# Antibody mutants against a bacterial tRNA-binding domain-containing protein

The target, a bacterial tRNA-binding domain-containing protein: MNKPIVEYNDFEKLEILTGTILEATENAKAKKPAYILKIDFGQKVGIKFSSAQITNYSTEELINRQVVAVCNFEKKNIAGIESEVLVLGSIEENKVILLQPDIKVKNGSPVI

The starting antibody Fv, with each chain numbered sequentially: VH: EVQLQQSGPELVKPGASVKVSCKASGYTFTDYDIYWVKQNHGESLEWIAYIDPHYGRVFYNQKFQGKATVTLDKSSSTAFMHLNSLTSEDSAVYYCARSDADNQFWGQGTLVTVSA VL: QAVVTQESALTTSPGETVTLTCRSSTGDVTKGYSLNWVQEKPDHLFSGLIGVKNNRFPGVPARFSGSLTGDKAVLTITGAQTEDEAIYFCALDGVVEVVFGGGTKLTVL

Folding the sequences together gives this model.
């Protein structure tokens, strides 16, 4: 185990939501290959942007795909683009394999 | 001007630990990743880890997991690398570096010598 | 894990054009990685040369240029100078790993 044991309250602090990718474009100013993602988190949370190192996917594969993201980190400016959420994935052979709900859910649905 | 100033050389005994520091100046510390690199006696380079100072997220080379621990202090704009349980194989020059699409900066290196 | 291969040593003369090669075992260095070039001069003096957009970093002489094609990167020094005698590394900078080539020792005689 690489990390210390945590309490449930540590997990509960995270705002983890499902969203749908509406747009993916190359982040021309990123230091590593990345896309700028426009993600719909539903009416209450709205549209959010993320810079994600997922160029192992084509942009066509990404459109309308649901993703899981942590939405309550401090915003990060990446090459003039404000990354508002952290899209989650598993790492396999230096690739990010995106997480998504097994069955489509409403955008903005919480992950527990 | 961007500078990465590393701590001075270390001469230590086997089994000891060392902490190498890397003080950044001339830019916003949390905007750029810091890389740690080992240069072996044969001149080869090995990546140890990098840290995203904004999130405090560290990515390690599997070879160095358990050997190296990377931390930071945002208030002093300083990154740290801790090496534990030192052996002669850890004798090397260690560098911190900042690399991005527009530029690359290297610290001056920290010589670590592990001698009985 | 990717393996990055470079020539171990090359010799050139002042004024000549020399090319240094960098290959990845993964076959395609553009997917998930950024390739860059680093120079090590005597006394462990490291300087970035060529970045991920195949751009020269500030202060790098115009005689240095890079090209990138699939699994291969080339650093070209057009009109080599004696001060270019150094070790040149290429590096693949990925999401969770960074891989250095073995380095090319360039001798300018």
């Amino acid at each position: 185990m690489n990390k210390p044991i945590v309490e449930y309250n540590d997990f509960e602090k995270l705002e983890i939501l499902t969203g749908t990718i509406l747009e993916a474009t190359e982040n021309a100013k990123a230091k590593k290959p990345a896309y700028i993602l426009k993600i719909d988190f539903g009416q209450k949370v709205g549209i959010k942007f993320s810079s994600a190192q997922i160029t192992n996917y084509s942009t066509e594969e990404l459109i309308n795909r649901q993703v899981v993201a942590v939405c309550n980190f401090e915003k990060k400016n990446i090459a003039g683009i404000e990354s508002e959420v952290l899209v989650l994935g598993s790492i396999e052979e230096n690739k990010v394999i995106l997480l998504q709900p097994d069955i489509k859910v409403k955008n903005g649905s919480p992950v527990i | 001007e961007v500078q990465l100033q590393q701590s001075g050389p270390e001469l230590v005994k086997p089994g000891a630990s060392v902490k190498v520091s890397c003080k950044a100046s001339g830019y916003t510390f949390t905007d750029y990743d810091i890389y740690w690199v080992k240069q072996n006696h044969g001149e080869s380079l090995e990546w140890i880890a990098y840290i995203d100072p904004h999130y405090g997220r560290v990515f390690y080379n599997q070879k160095f997991q358990g050997k190296a621990t990377v931390t930071l202090d945002k208030s002093s704009s300083t990154a740290f690398m801790h090496l534990n349980s030192l052996t002669s194989e850890d004798s090397a020059v260690y560098y911190c570096a900042r690399s991005d699409a527009d530029n690359q900066f290297w610290g001056q290196g920290t010589l670590v010598t592990v001698s009985a | 894990q990717a393996v990055v291969t470079q020539e171990s040593a090359l010799t050139t003369s002042p004024g000549e054009t020399v090319t240094l090669t960098c290959r990845s075992s993964t076959g395609d260095v553009t997917k998930g990685y950024s390739l860059n070039w680093v120079q090590e001069k005597p006394d462990h003096l490291f300087s970035g040369l060529i970045g991920v957009k195949n751009n020269r970093f500030p202060g790098v002489p115009a005689r240095f240029s890079g090209s990138l094609t699939g699994d291969k990167a080339v650093l070209t020094i057009t009109g080599a100078q004696t001060e270019d005698e150094a070790i040149y590394f290429c590096a693949l900078d990925g999401v969770v790993e960074v891989v250095f080539g073995g380095g090319t020792k360039l001798t300018v005689l």

Every structure and outcome here was predicted by computer, and binding was never measured.

## 1. Heavy-chain 52 and 55, light-chain 34

With asparagine in place of heavy-chain Asp52, tryptophan in place of heavy-chain Tyr55 and leucine in place of light-chain Ser34, predicted affinity fell sharply from the start. Asp52 had formed a salt bridge with target Lys76, Tyr55 had rested against target Phe73 and Lys76, and Ser34 had hydrogen-bonded to target Lys31's backbone. The mutant could not be placed reliably, though losing the charge pair plausibly hurt.

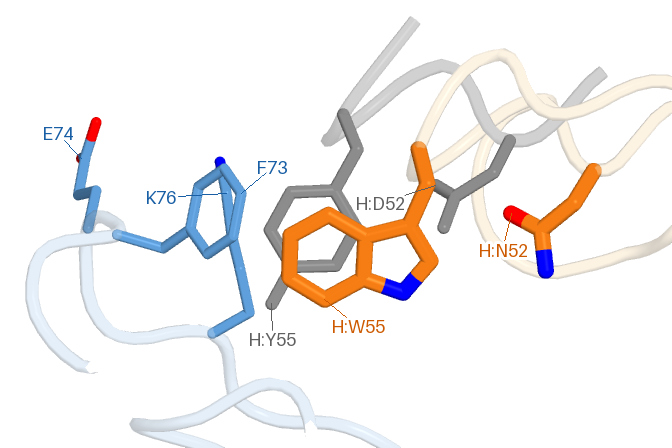
Heavy-chain Trp55 and Asn52 near target Phe73, Glu74 and Lys76, with old side chains gray, new ones orange and target residues blue. Throughout, dashed lines are the polar contacts of just the one model drawn; the text follows the consensus of the predictions, so the two can differ.

## 2. Heavy-chain 100, light-chain 30

Tyrosine in place of heavy-chain Asp100 and phenylalanine in place of light-chain Thr30 left predicted affinity about level. Position 100, in CDR-H3, traded packing against target Lys31 for a hydrogen bond to target Ala79's backbone, perhaps an even exchange. Neither residue at position 30 held a steady contact. Both swaps were dropped.

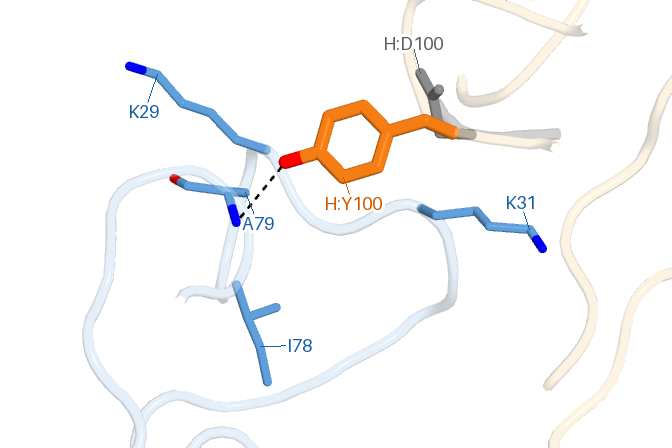
Heavy-chain Tyr100 with target Lys29, Lys31, Ile78 and Ala79.

## 3. Heavy-chain 52, light-chain 94 and 95

Glutamate in place of heavy-chain Asp52, tryptophan in place of light-chain Gly94 and glutamine in place of light-chain Val95 were predicted to impair binding severely. No dependable structure emerged. In CDR-L3, the backbones of Gly94 and Val95 had hydrogen-bonded to target Lys32 and Asn94 respectively. Glutamate kept the charge at 52, so its extra length or a distorted CDR-L3 may have been responsible.

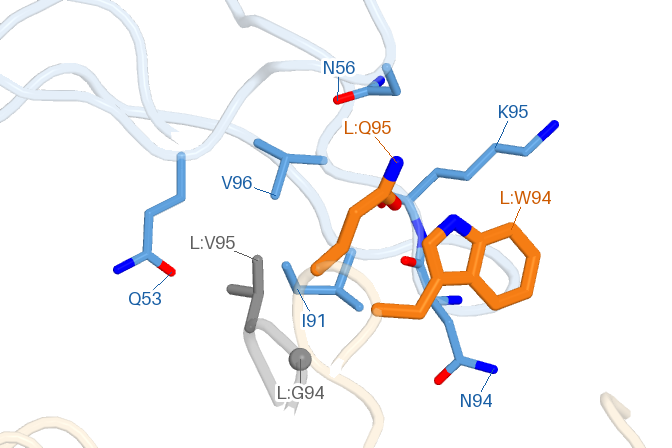
Light-chain Gln95 and Trp94 near target Gln53, Ile91, Asn94 and Val96.

## 4. Heavy-chain 55, light-chain 94

Given glycine in place of heavy-chain Tyr55 and serine in place of light-chain Gly94, predicted affinity decreased steeply. The binding geometry became uncertain. Glycine removed the ring that had covered target Phe73 and Lys76, while even serine may have restricted a backbone shape that Gly94 allowed.

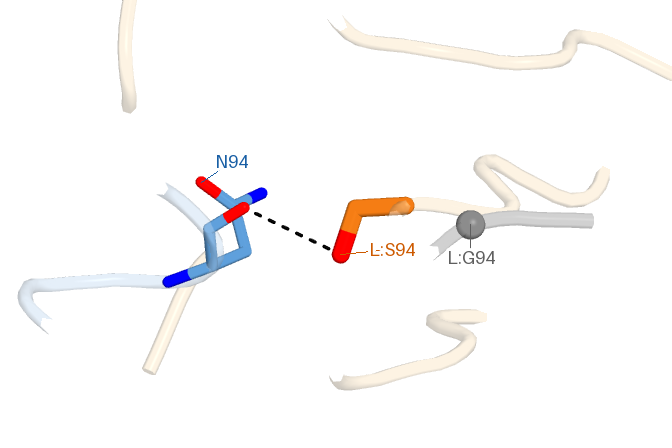
Light-chain Ser94 near target Asn94.

## 5. Heavy-chain 35 and 55

Arginine in place of heavy-chain Tyr35, again with glycine in place of heavy-chain Tyr55, caused a large fall in predicted affinity. This complex was also unresolved. Besides the missing CDR-H2 ring, a positive charge now stood where Tyr35 had grazed target Lys32, possibly repelling it.

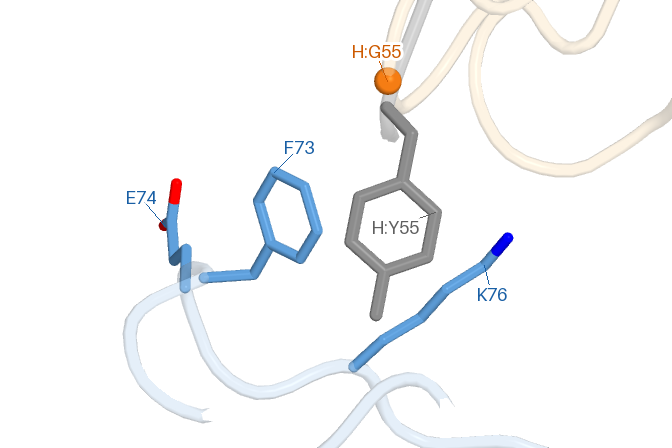
Heavy-chain Gly55 near target Phe73, Glu74 and Lys76.

## 6. Heavy-chain 35, light-chain 94

Glycine in place of heavy-chain Tyr35 and leucine in place of light-chain Gly94 were predicted to impair binding greatly. No trustworthy placement was found. Both original residues had bordered target Lys32, so a cavity at one position or crowding at the other could have unsettled it.

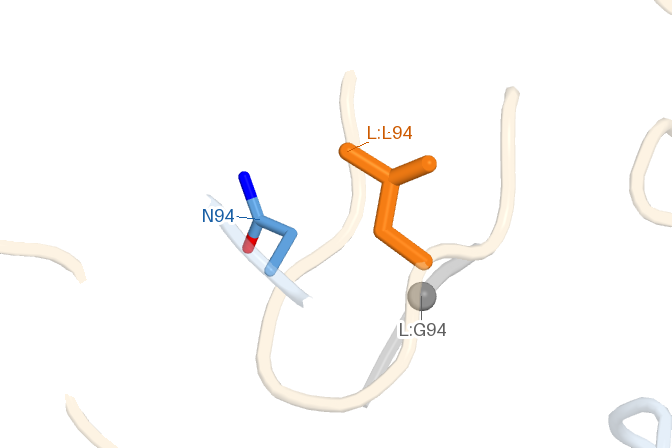
Light-chain Leu94 near target Asn94.

## 7. Light-chain 34 and 96

With aspartate in place of light-chain Ser34 and isoleucine in place of light-chain Val96, predicted affinity fell a long way. The mutant's position was unclear. Aspartate normally cannot donate a hydrogen bond as serine can, which may have mattered at target Lys31's backbone. Isoleucine added bulk where Val96 had met target Ile91 and Asn94.

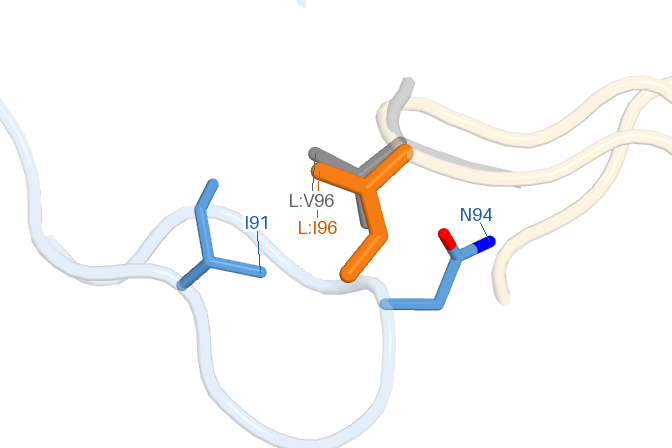
Light-chain Ile96 near target Ile91 and Asn94.

## 8. Heavy-chain 32, light-chain 34

Arginine in place of both heavy-chain Tyr32 and light-chain Ser34 made little difference to predicted affinity. Arg34 formed a salt bridge with target Glu26 and hydrogen-bonded to the backbones of target Asn27 and Ala30, while Arg32 made no lasting contact. Losses may have offset these gains: Ser34's bond disappeared, as did those from heavy-chain Tyr50 to target Lys32 and light-chain Lys53 to target Ala28. The starting design was retained.

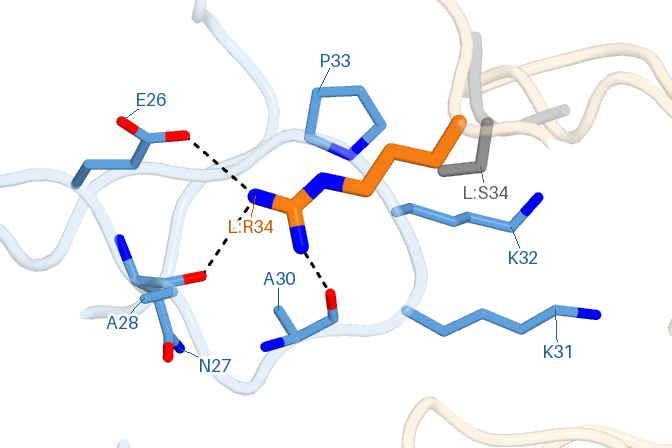
Light-chain Arg34 with target Glu26, Asn27, Ala30, Lys31, Lys32 and Pro33.

## 9. Heavy-chain 58, light-chain 32 and 96

Threonine in place of both heavy-chain Val58 and light-chain Gly32, plus glutamate in place of light-chain Val96, raised predicted affinity. Where Gly32 had only brushed the target, Thr32 packed against target Asn56 and bonded through its backbone to target Asn94. Glu96 kept valine's contacts and added hydrogen bonds to the backbones of target Glu93 and Asn94. Position 58 made no steady contact, so the light-chain swaps were the likelier contributors. This mutant became the best design so far.

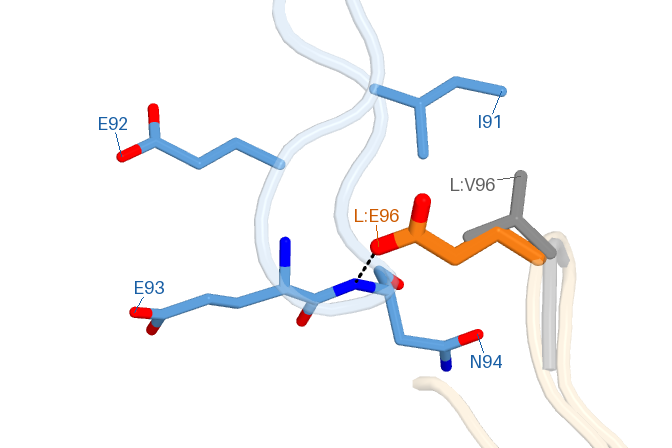
Light-chain Glu96 with target Ile91, Glu92, Glu93 and Asn94.

## 10. Light-chain 53 and 57

Serine in place of light-chain Lys53 and leucine in place of light-chain Phe57 were predicted to improve binding. The contacts did not explain this: Lys53's hydrogen bond to target Ala28's backbone vanished, and neither new CDR-L2 residue engaged the target steadily. Removing a positive charge near the target's lysine-rich loop may have helped. Both swaps were carried forward.

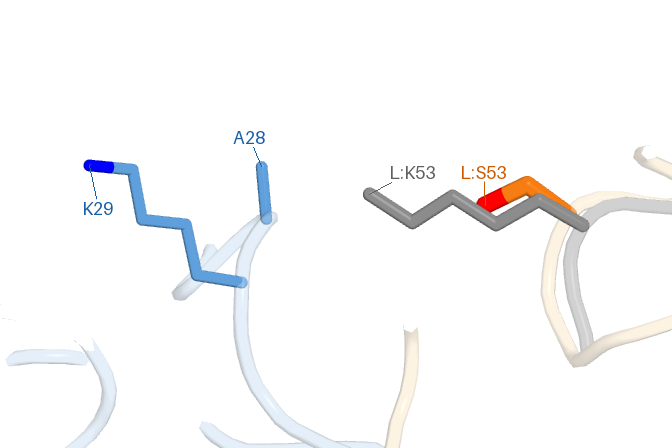
Light-chain Ser53 near target Ala28 and Lys29.

## 11. Light-chain 30 and 95

With serine in place of light-chain Thr30 and threonine in place of light-chain Val95, predicted affinity fell far below the best design so far. Position 30 still just skimmed target Pro33. Thr95 gained a hydrogen bond to target Gln53 but lost valine's packing against it and target Val96. Since threonine and valine have similar shapes, this suggested a preference for nonpolar surface here.

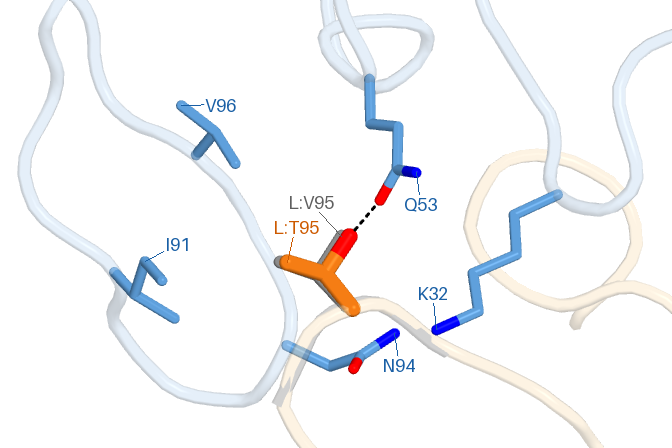
Light-chain Thr95 with target Lys32, Gln53, Ile91, Asn94 and Val96.

## 12. Light-chain 94, 95 and 97

Tyrosine in place of both light-chain Gly94 and Val95, with arginine in place of light-chain Glu97, was predicted to impair binding drastically. The mutant had no convincing fit. Adjacent rings may have crowded CDR-L3 where it had lain against target Lys32, Gln53 and Asn94, and the charge reversal at 97 could also have contributed.

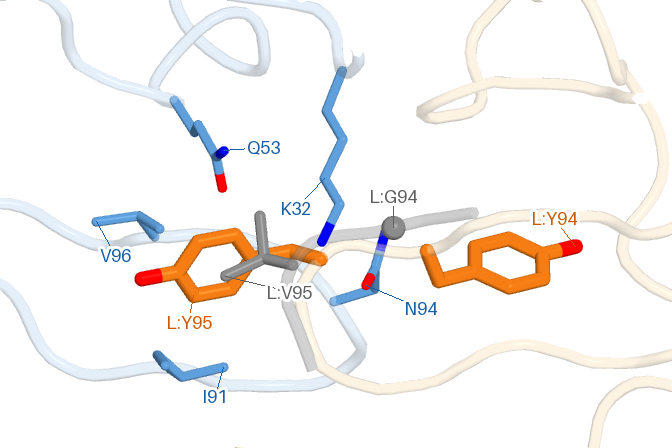
Light-chain Tyr95 and Tyr94, laid onto the earlier design's pose, near target Lys32, Gln53, Asn94 and Val96.

## 13. Heavy-chain 35, 52 and 100

In the heavy chain, aspartate in place of Tyr35, proline in place of Asp52 and isoleucine in place of Asp100 decreased predicted affinity markedly. The complex was too uncertain to interpret. Tyr35 and Asp100 had made only glancing contacts, but proline removed the charge that paired with target Lys76 and may have bent CDR-H2.

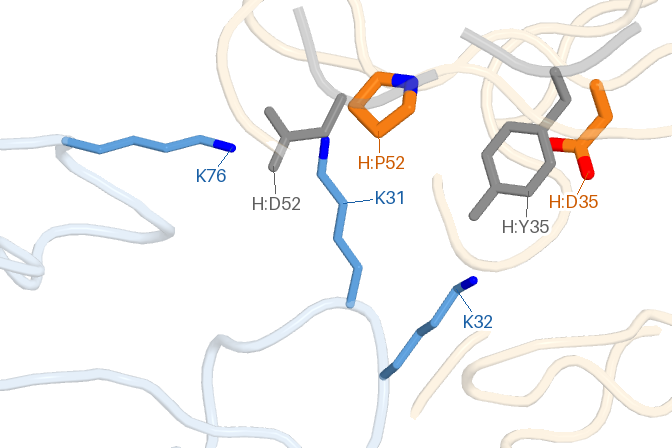
Heavy-chain Asp35 and Pro52 near target Lys31, Lys32 and Lys76.

## 14. Heavy-chain 54, light-chain 52

Predicted affinity, with glutamine in place of heavy-chain His54 and tyrosine in place of light-chain Val52, fell steeply. No reliable arrangement appeared. His54 had hydrogen-bonded to target Glu74's backbone and packed against that residue and target Lys76, a dual role that flexible glutamine might not reproduce. Tyrosine may also have been too large for Val52's seat against target Lys31.

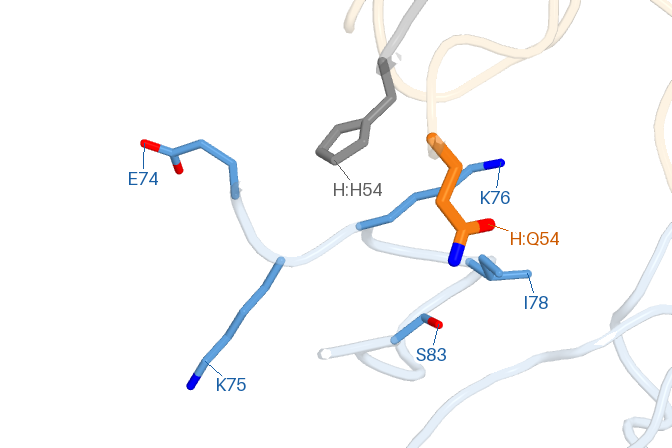
Heavy-chain Gln54, laid onto the earlier design's pose, near target Glu74, Lys75 and Lys76.

## 15. Heavy-chain 101 and 104

Valine in place of heavy-chain Ala101 and glutamate in place of heavy-chain Gln104 increased predicted affinity. Alanine had scarcely reached the target, whereas the larger valine packed against target Lys29 and Ala30. Heavy-chain Asp31 and Ser99 gained hydrogen bonds to target Asn77 and Lys31 respectively. Glu104 made no steady contact, though its charge may have suited the nearby lysines. Both swaps joined the best design so far.

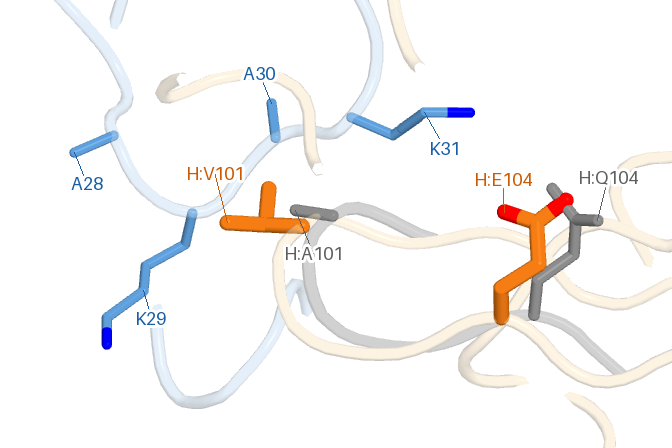
Heavy-chain Val101 and Glu104 with target Ala28, Lys29, Ala30 and Lys31.

## 16. Heavy-chain 31, light-chain 34 and 95

Proline in place of heavy-chain Asp31, glycine in place of light-chain Ser34 and tyrosine in place of light-chain Val95 brought a large decrease in predicted affinity. Pro31 lost the hydrogen bond to target Asn77, and Gly34 the one to target Lys31. Tyr95 still packed against target Gln53 and Val96, but its neighbours Gly94 and Glu96 lost bonds to target Lys32 and Glu93, suggesting a shifted loop.

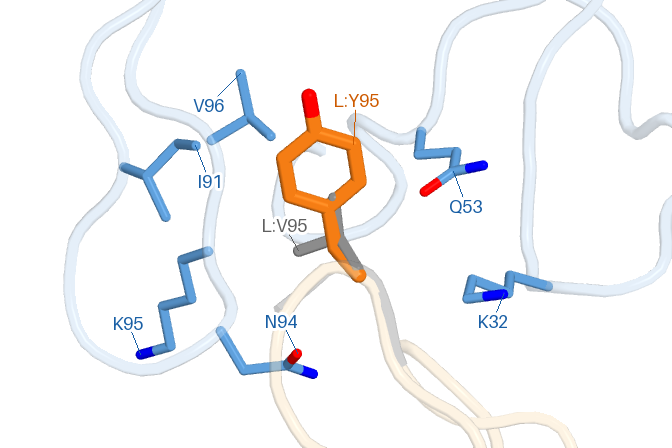
Light-chain Tyr95 with target Lys32, Gln53, Ile91, Asn94 and Val96.

## 17. Light-chain 34 and 52

Phenylalanine in place of light-chain Ser34 and tyrosine in place of light-chain Val52 were predicted to impair binding heavily. Phe34 lay against target Lys31, Lys32 and Pro33 but could not supply serine's hydrogen bond. Tyr52 exchanged packing on target Lys31 for a bond to target Ala28's backbone. Heavy-chain Asp31 and Val101 also lost some packing, so the rings may have nudged the target away.

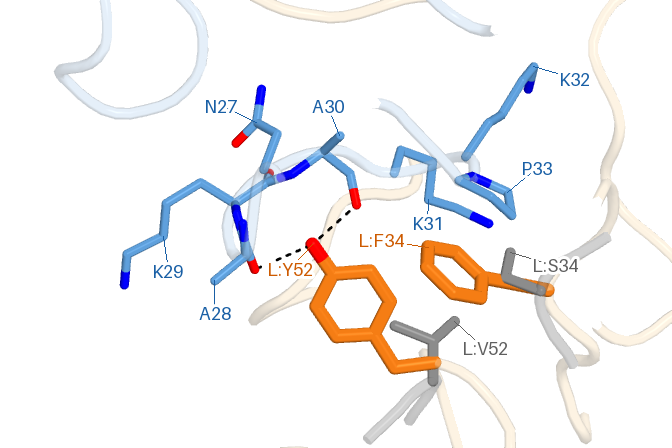
Light-chain Phe34 and Tyr52 with target Ala28, Lys31, Lys32 and Pro33.

## What the predictions favor for this target

The best design overall was mutant 15: VH: EVQLQQSGPELVKPGASVKVSCKASGYTFTDYDIYWVKQNHGESLEWIAYIDPHYGRTFYNQKFQGKATVTLDKSSSTAFMHLNSLTSEDSAVYYCARSDVDNEFWGQGTLVTVSA VL: QAVVTQESALTTSPGETVTLTCRSSTGDVTKTYSLNWVQEKPDHLFSGLIGVSNNRLPGVPARFSGSLTGDKAVLTITGAQTEDEAIYFCALDGVEEVVFGGGTKLTVL

It carried heavy-chain Thr58, Val101 and Glu104 and light-chain Thr32, Ser53, Leu57 and Glu96. Its interface was modelled confidently, and its predicted affinity was far above the start.

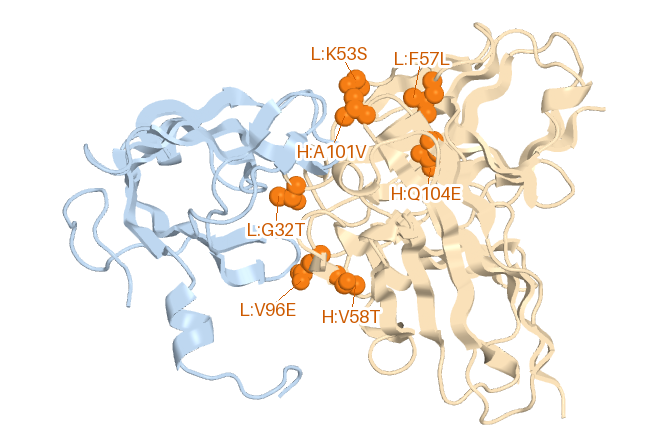
The final complex, with the target pale blue, the binder pale orange and side chains changed from the start as orange spheres.

Because swaps always came in groups, each position's preference remains an inference. Around target Phe73 to Asn77, the predictions favored acids at heavy-chain 31 and 52, with the rings of heavy-chain His54 and Tyr55 for packing. At target Lys29 to Lys32, they favored the charge of light-chain Asp93, compact valines at heavy-chain 101 and light-chain 52, and a hydrogen-bond donor at light-chain 34, either serine or arginine. Around target Asn94, they favored light-chain Thr32 and a CDR-L3 with flexible Gly94, small nonpolar Val95 and hydrogen-bonding Glu96.

The changes to avoid were those that accompanied large predicted losses: replacing heavy-chain Tyr35, Asp52, His54 or Tyr55, giving light-chain 94 a side chain, making light-chain 95 polar or bulky, and putting aromatic rings at light-chain 34 or 52.